Mutating a minibinder against a PVC group cyclase

The target was a cyclase from the PVC group, possibly just one domain of it: MPHLLVHHKVKDFPTWKAGYDDHKHARDAAGLKELHLLQGAEDPNDVVLLFAAEDLGKMREFLGSDDLKDTMARLGVVPPPLLVELA

The starting design was a 93-residue minibinder: MKKKKKKYSKEAKQLVKMLLILIANYKKSENNPELREEYYEAAREIIKLIAEYGFTDEEDMIEAVREQYPQYDPDGDVFKIAIDLIKEYFKEQ

Folding the sequences together gives this model.
């Protein structure tokens, strides 16, 4: 089963988390199911995510979308995010 | 026949890096048992994914961890925990 690993810093976790939750509809449409969302033990703005992916093509379309790019920028993701596709 | 080192994919290297990040956070989360448990479970899940990328031999997986991040944890605490979790995984298989 495909997976997606995400590791990035955010400027402000509560702001990012609210926008992340509001963006769930886009992840659902991409077939991504959240398995883990973790904050760093010493840096609450260090974020680790693990997703199961139902469909590799939908996941890749989402990862390349302007919607995701714009959302990450708007929500204060500090570039560059680590996004690992696991087919 | 001599055992040759495996050539690691970009994905495998990133999985090993993530494993080490999760274990470092696990080690640092003594004051939050629920978060600590979640780091532990996530680390175990990453080990399973590393195995699915073809590292089905315990010693190969341990060597991948050792080779990818020799500077990350020179004192060995994170590596020791990683090795213990890898050994637990292979005992369960």
């Amino acid at each position: 089963m495909p997976h997606l690993l995400v590791h990035h810093k955010v400027k402000d976790f509560p702001t990012w988390k609210a926008g992340y939750d509001d963006h769930k509809h886009a992840r659902d449409a991409a077939g991504l199911k959240e398995l883990h969302l973790l904050q760093g033990a010493e840096d609450p703005n260090d974020v680790v995510l693990l997703f199961a992916a139902e469909d590799l093509g939908k996941m890749r379309e989402f990862l390349g979308s302007d919607d995701l790019k714009d959302t990450m920028a708007r929500l204060g993701v500090v570039p560059p995010p680590l996004l690992v596709e696991l087919a | 026949m001599k055992k040759k080192k495996k050539k690691y994919s970009k994905e495998a290297k990133q999985l090993v890096k993530m494993l080490l990040i999760l274990i470092a956070n696990y080690k640092k989360s003594e004051n939050n048992p629920e978060l600590r448990e979640e780091y532990y479970e996530a680390a175990r899940e990453i080990i399973k994914l590393i195995a699915e990328y073809g590292f089905t031999d315990e010693e190969d997986m341990i060597e991948a961890v050792r080779e990818q991040y020799p500077q990350y944890d020179p004192d060995g605490d994170v590596f020791k925990i990683a090795i213990d979790l890898i050994k637990e995984y292979f005992k369960e298989q």

Every structure and binding outcome described here was predicted by computation, and none was measured.

The first round combined L15H and L35P. On the binder's helix 2, Leu15 rested against the target's Leu5 and Leu86, while Leu35 on helix 3 only grazed target Leu38 and Gln39. This variant was predicted to bind far worse, so the starting design remained the template for further mutations. No reliable bound structure emerged. A polar histidine among leucines and a proline in a helix were both plausible culprits, but their effects could not be separated.

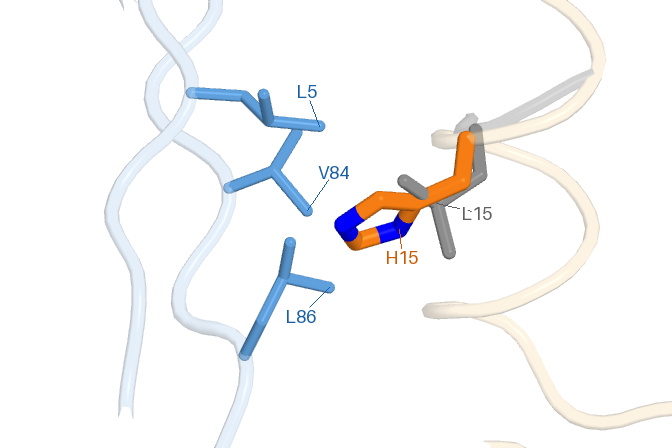
L15H laid onto the earlier design's pose, with the old side chain gray, the new one orange, and target Leu5, Val84 and Leu86 blue. These views use one predicted model apiece and draw its polar contacts as dashes; the description keeps to bonds found in a majority of the models.

Round two tried M18Y on helix 2, where the methionine lay against the target's His7 and Val48. With M18Y, predicted affinity fell, and the template kept Met18. The tyrosine touched target Leu5, His7 and Leu82 and hydrogen-bonded to His7, but left Val48. Binder Ile21 also lost target His7, and binder Glu45 lost its bond to target His36. The rigid ring may have shifted the binder where flexible methionine had fitted.

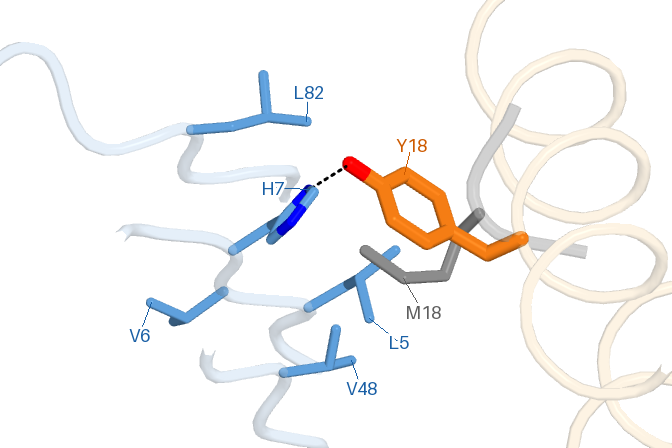
M18Y with target Leu5, His7, Val48 and Leu82.

Next came E52I, at a helix 3 glutamate with no lasting target contact. Predicted binding went down, and the mutation was dropped. The isoleucine made no steady contact either, and the only change was that binder Ile46 reached target Leu50, so the contacts did not explain the loss.

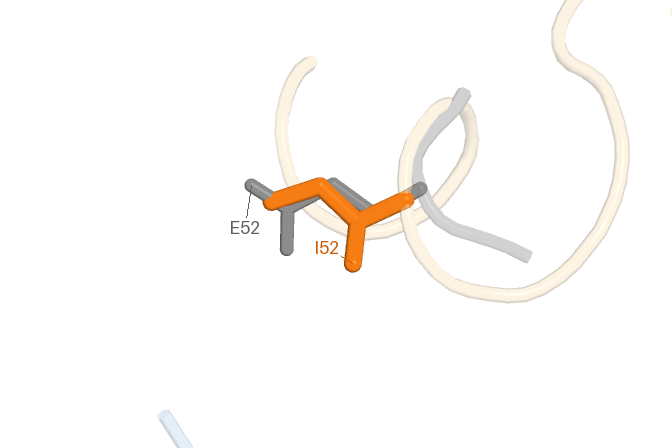
E52I, with no target residue close enough to draw.

Round four made L49Y on helix 3, where the leucine leaned on the target's His3. It left the binder's modelled hold far looser than the template's, and was discarded. The variant could not be placed on the target with confidence. Tyrosine was probably too large or too polar for this spot.

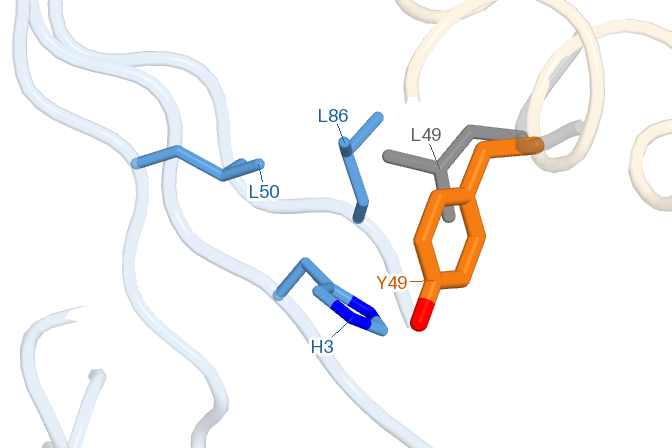
L49Y laid onto the earlier design's pose, with target His3, Leu50 and Leu86.

E45D shortened a helix 3 glutamate that hydrogen-bonded to the target's His36 and touched its Leu50. Computed affinity improved, and this variant became the template. Asp45 kept the hydrogen bond but gave up Leu50, while binder Ile21 eased away from target His7. Since no contact was gained, one possible reason was that the shorter, less flexible side chain paid less to hold the same bond.

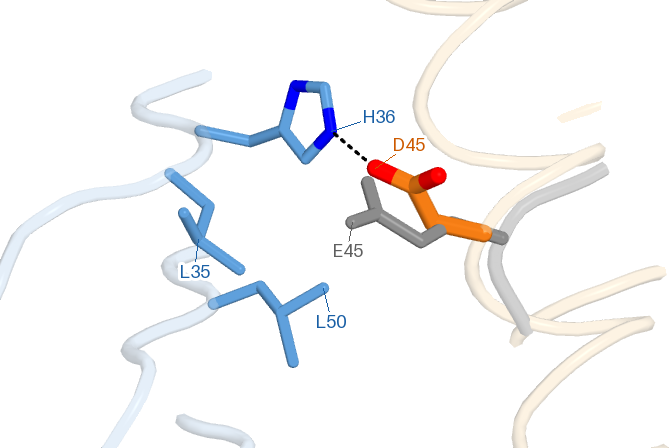
E45D with target Leu35, His36 and Leu50.

Round six tested E38Q, at a helix 3 glutamate lying against the target's Leu38. For this variant, the interface was predicted to bind better, and Gln38 joined the template. The glutamine touched the same leucine. A neutral amide may have been easier than a charge to accommodate beside that greasy side chain.

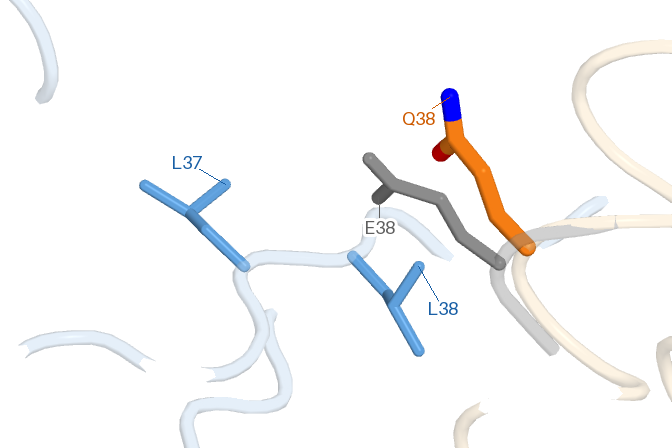
E38Q with target Leu37 and Leu38.

L22Y enlarged a helix 2 leucine that only brushed the target's Leu38 and Val48. With it, expected affinity fell, so Leu22 stayed. The tyrosine pressed against target His36 and Val48 and hydrogen-bonded to His36. Meanwhile binder Asp45 lost its own bond to that histidine, and binder Tyr39 lost one to the backbone of target Ala41. The new ring seemed to win its contacts at the expense of existing ones.

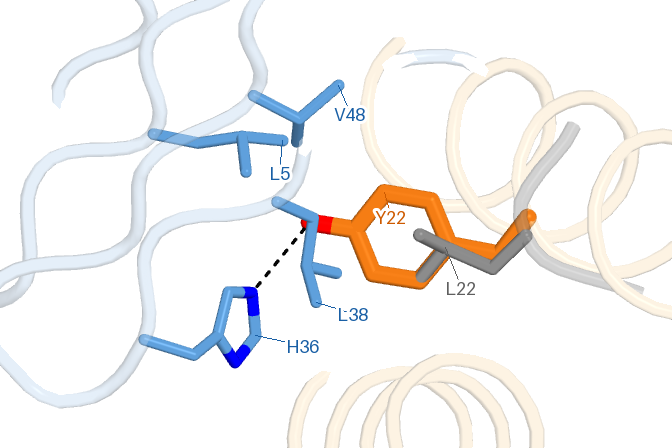
L22Y with target Leu5, His36, Leu38 and Val48.

Round eight made K28R on helix 2, where the lysine lay against the target's Glu42 in a salt bridge. Predicted binding stayed about level, and the template kept lysine. Arginine made the same contact and salt bridge, suggesting that either positive side chain suited this acidic loop residue.

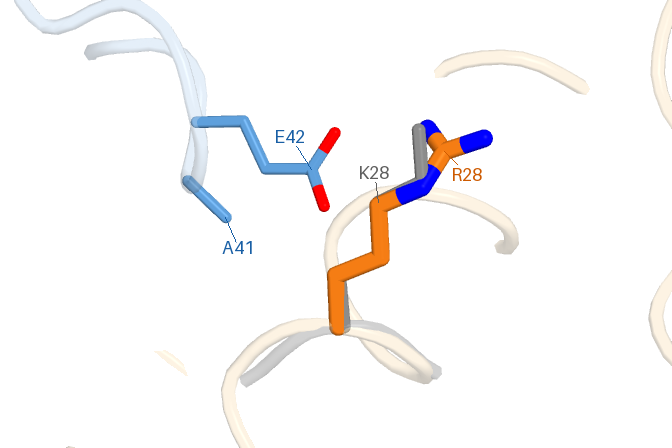
K28R with target Ala41 and Glu42.

I21Y replaced a helix 2 isoleucine that by now scarcely reached the target's His7. It left the predicted hold on the target tighter, and was carried forward. Tyr21 settled against target His7 and Val48 and hydrogen-bonded to target Asp46, while binder Leu35 picked up target Ala41. The ring probably filled unused space over the strands, with its hydroxyl finding a polar partner at the far end.

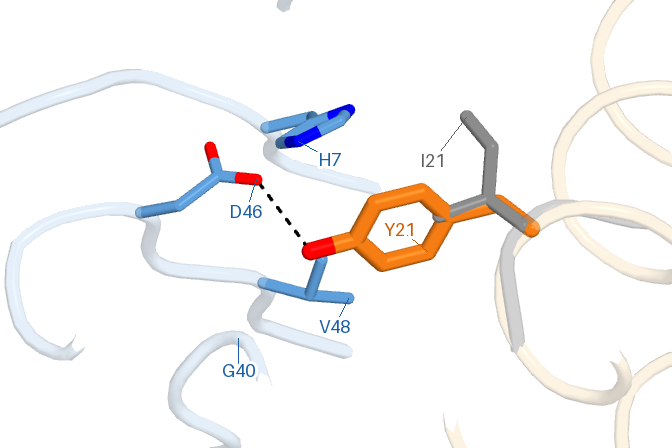
I21Y with target His7, Gly40, Asp46 and Val48.

Round ten tried A42G on helix 3, where the alanine sat against the target's His36. Modelled affinity worsened, and Ala42 was retained. Glycine hardly reached the histidine, and binder Leu35 lost target Ala41. Removing the methyl group likely opened a gap, and glycine may also have destabilized the helix.

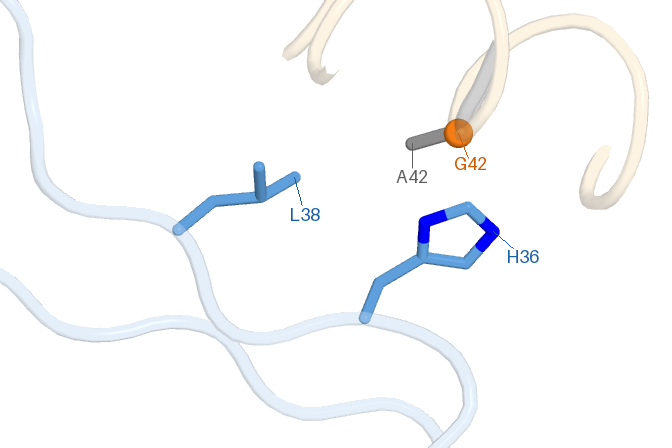
A42G with target His36 and Leu38.

R36Q changed a helix 3 arginine that had no regular partner on the target. The variant was predicted to bind much like the template and was not adopted. Glutamine had no regular partner either, so the charge here appeared to matter little.

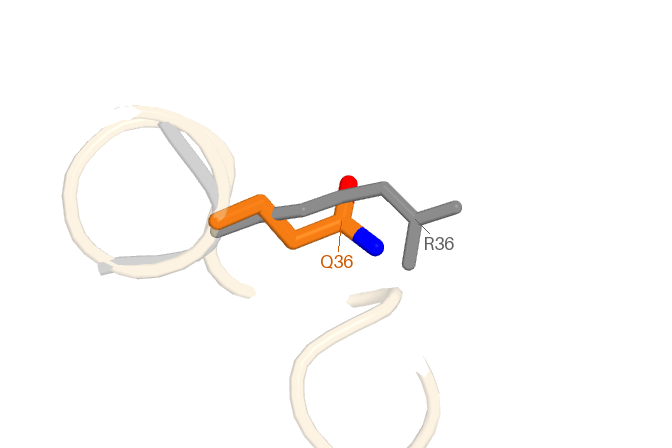
R36Q, with no target residue near enough to show.

Round twelve paired E41D with D77E. The binder's Glu41 on helix 3 skimmed the target's His36, while Asp77 on helix 5 made no steady contact. With both mutations, computed affinity stayed roughly where it was, and neither was kept. Asp41 still skimmed the histidine and Glu77 found no partner. Binder Leu35 lost target Ala41, apparently at little cost.

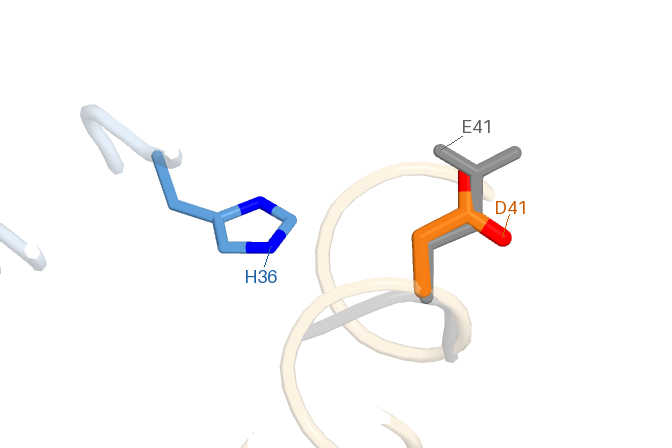
E41D with target His36.

K17R and L35A were tested together. Lys17 on helix 2 had no persistent target contact, and Leu35 on helix 3 touched the target's Ala41. Predicted binding went up, and both mutations entered the template. Neither new residue held a steady contact, but binder Tyr39 now lay against Ala41. Trimming the leucine may have made room for that tyrosine, though neither mutation was tried alone and the credit could not be assigned.

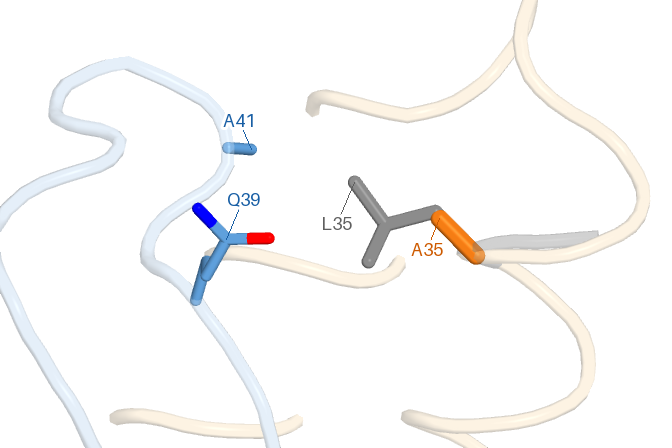
L35A with target Gln39 and Ala41.

Round fourteen made L15I on helix 2, where the leucine rested on the target's Leu86. It left the modelled hold looser than the template's, so Leu15 remained. Isoleucine still touched Leu86, but binder Glu11 lost that residue and binder Gln14 lost target Leu82. Branching closer to the backbone may have nudged this stretch of helix, suggesting that shape mattered as well as greasiness.

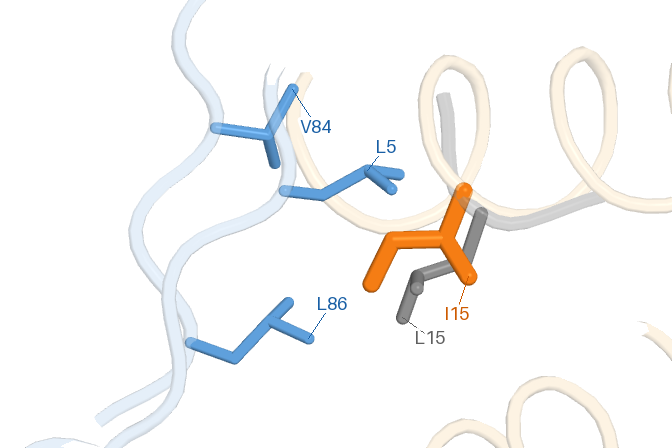
L15I with target Leu5, Val84 and Leu86.

The next round combined K5S with E41D. Lys5 on helix 1 had no stable contact with the target, and Glu41 just brushed target His36. Expected affinity was about maintained, and the template did not change. Ser5 found no partner and Asp41 remained marginal, in line with its earlier showing.

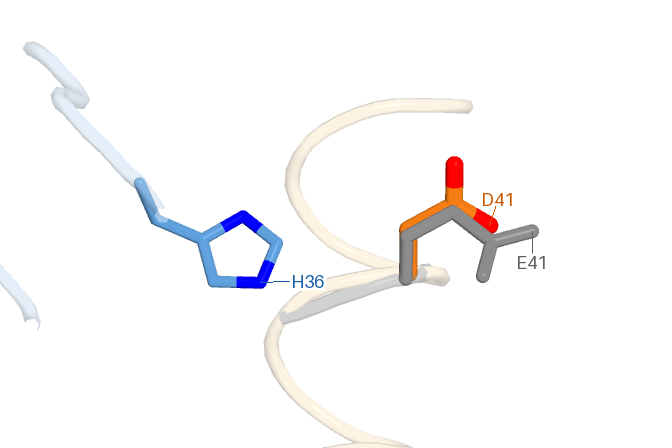
E41D beside target His36.

L49H altered the helix 3 leucine that now sat against the target's His3 and Leu50. For this variant, the interface was predicted to bind worse, and leucine stayed. The histidine kept target His3 but traded Leu50 for Leu86, which binder Glu11 stopped touching. Taken with L49Y, this suggested that the site preferred an aliphatic side chain to a ring bearing polar atoms.

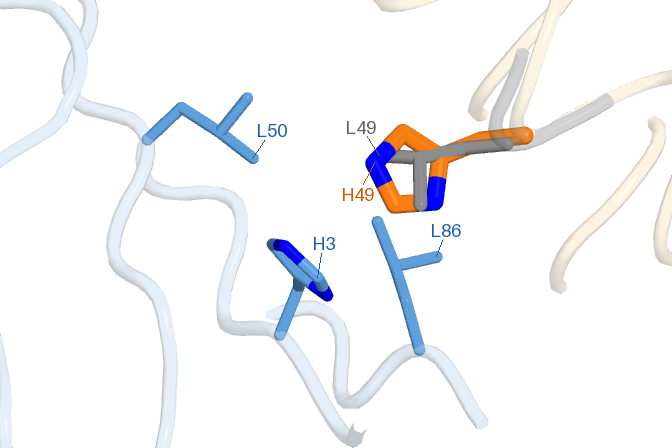
L49H with target His3, Leu50 and Leu86.

Round seventeen tried Y39S on helix 3. The tyrosine lay against the target's Leu38 and Ala41 and hydrogen-bonded to the backbone of its Gln39 and Ala41. With Y39S, predicted affinity stayed about where it was, and the template kept Tyr39. Serine only grazed Leu38, but binder Leu22 now pressed on that residue, and binder Asn25 bonded to the target's Gln39 backbone and touched its Gly40. These neighbours apparently made up for the missing ring.

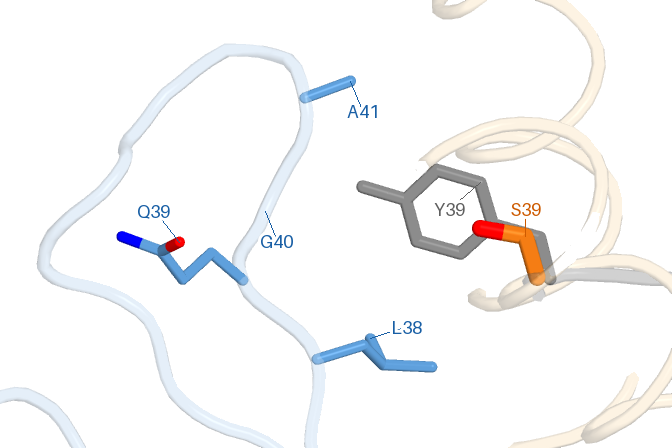
Y39S with target Leu38, Gln39, Gly40 and Ala41.

The best design carried K17R, I21Y, L35A, E38Q and E45D. It had a confidently modelled interface and was predicted to bind far better than the starting design.

Its sequence was: MKKKKKKYSKEAKQLVRMLLYLIANYKKSENNPEAREQYYEAARDIIKLIAEYGFTDEEDMIEAVREQYPQYDPDGDVFKIAIDLIKEYFKEQ

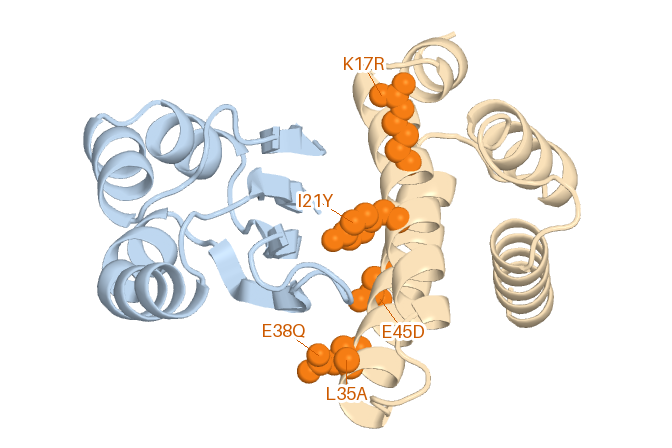
The final complex, with the target pale blue, the binder pale orange, and side chains that differ from the start as orange spheres.

Against this target, the predictions favored two helices laid across the strands, with well-fitted hydrophobic side chains. The binder's Leu15 met target Leu86, its Met18 covered target Leu5, His7 and Val48, its small Ala42 met target His36, and its Leu49 met target His3 and Leu50. Binder Glu11, Gln14 and Tyr53 covered the target's last strand and chain end, though they were never varied.

Among polar groups, the predictions favored a tyrosine at binder position 21 reaching target Asp46, a short acid at 45 for target His36, a neutral amide over an acid at 38, and a positive charge at 28, where lysine and arginine paired similarly with target Glu42. Binder Asn25 and Tyr39 bonded to the backbone around target Ala41, although serine was tolerated at 39.

The predictions argued against tyrosine at binder positions 18, 22 and 49, histidine at 49, isoleucine at 15 or 52, glycine at 42, and the pairing of histidine at 15 with proline at 35. Added bulk improved predicted binding where it seemed to fill free space, and reduced it where it displaced contacts already in place.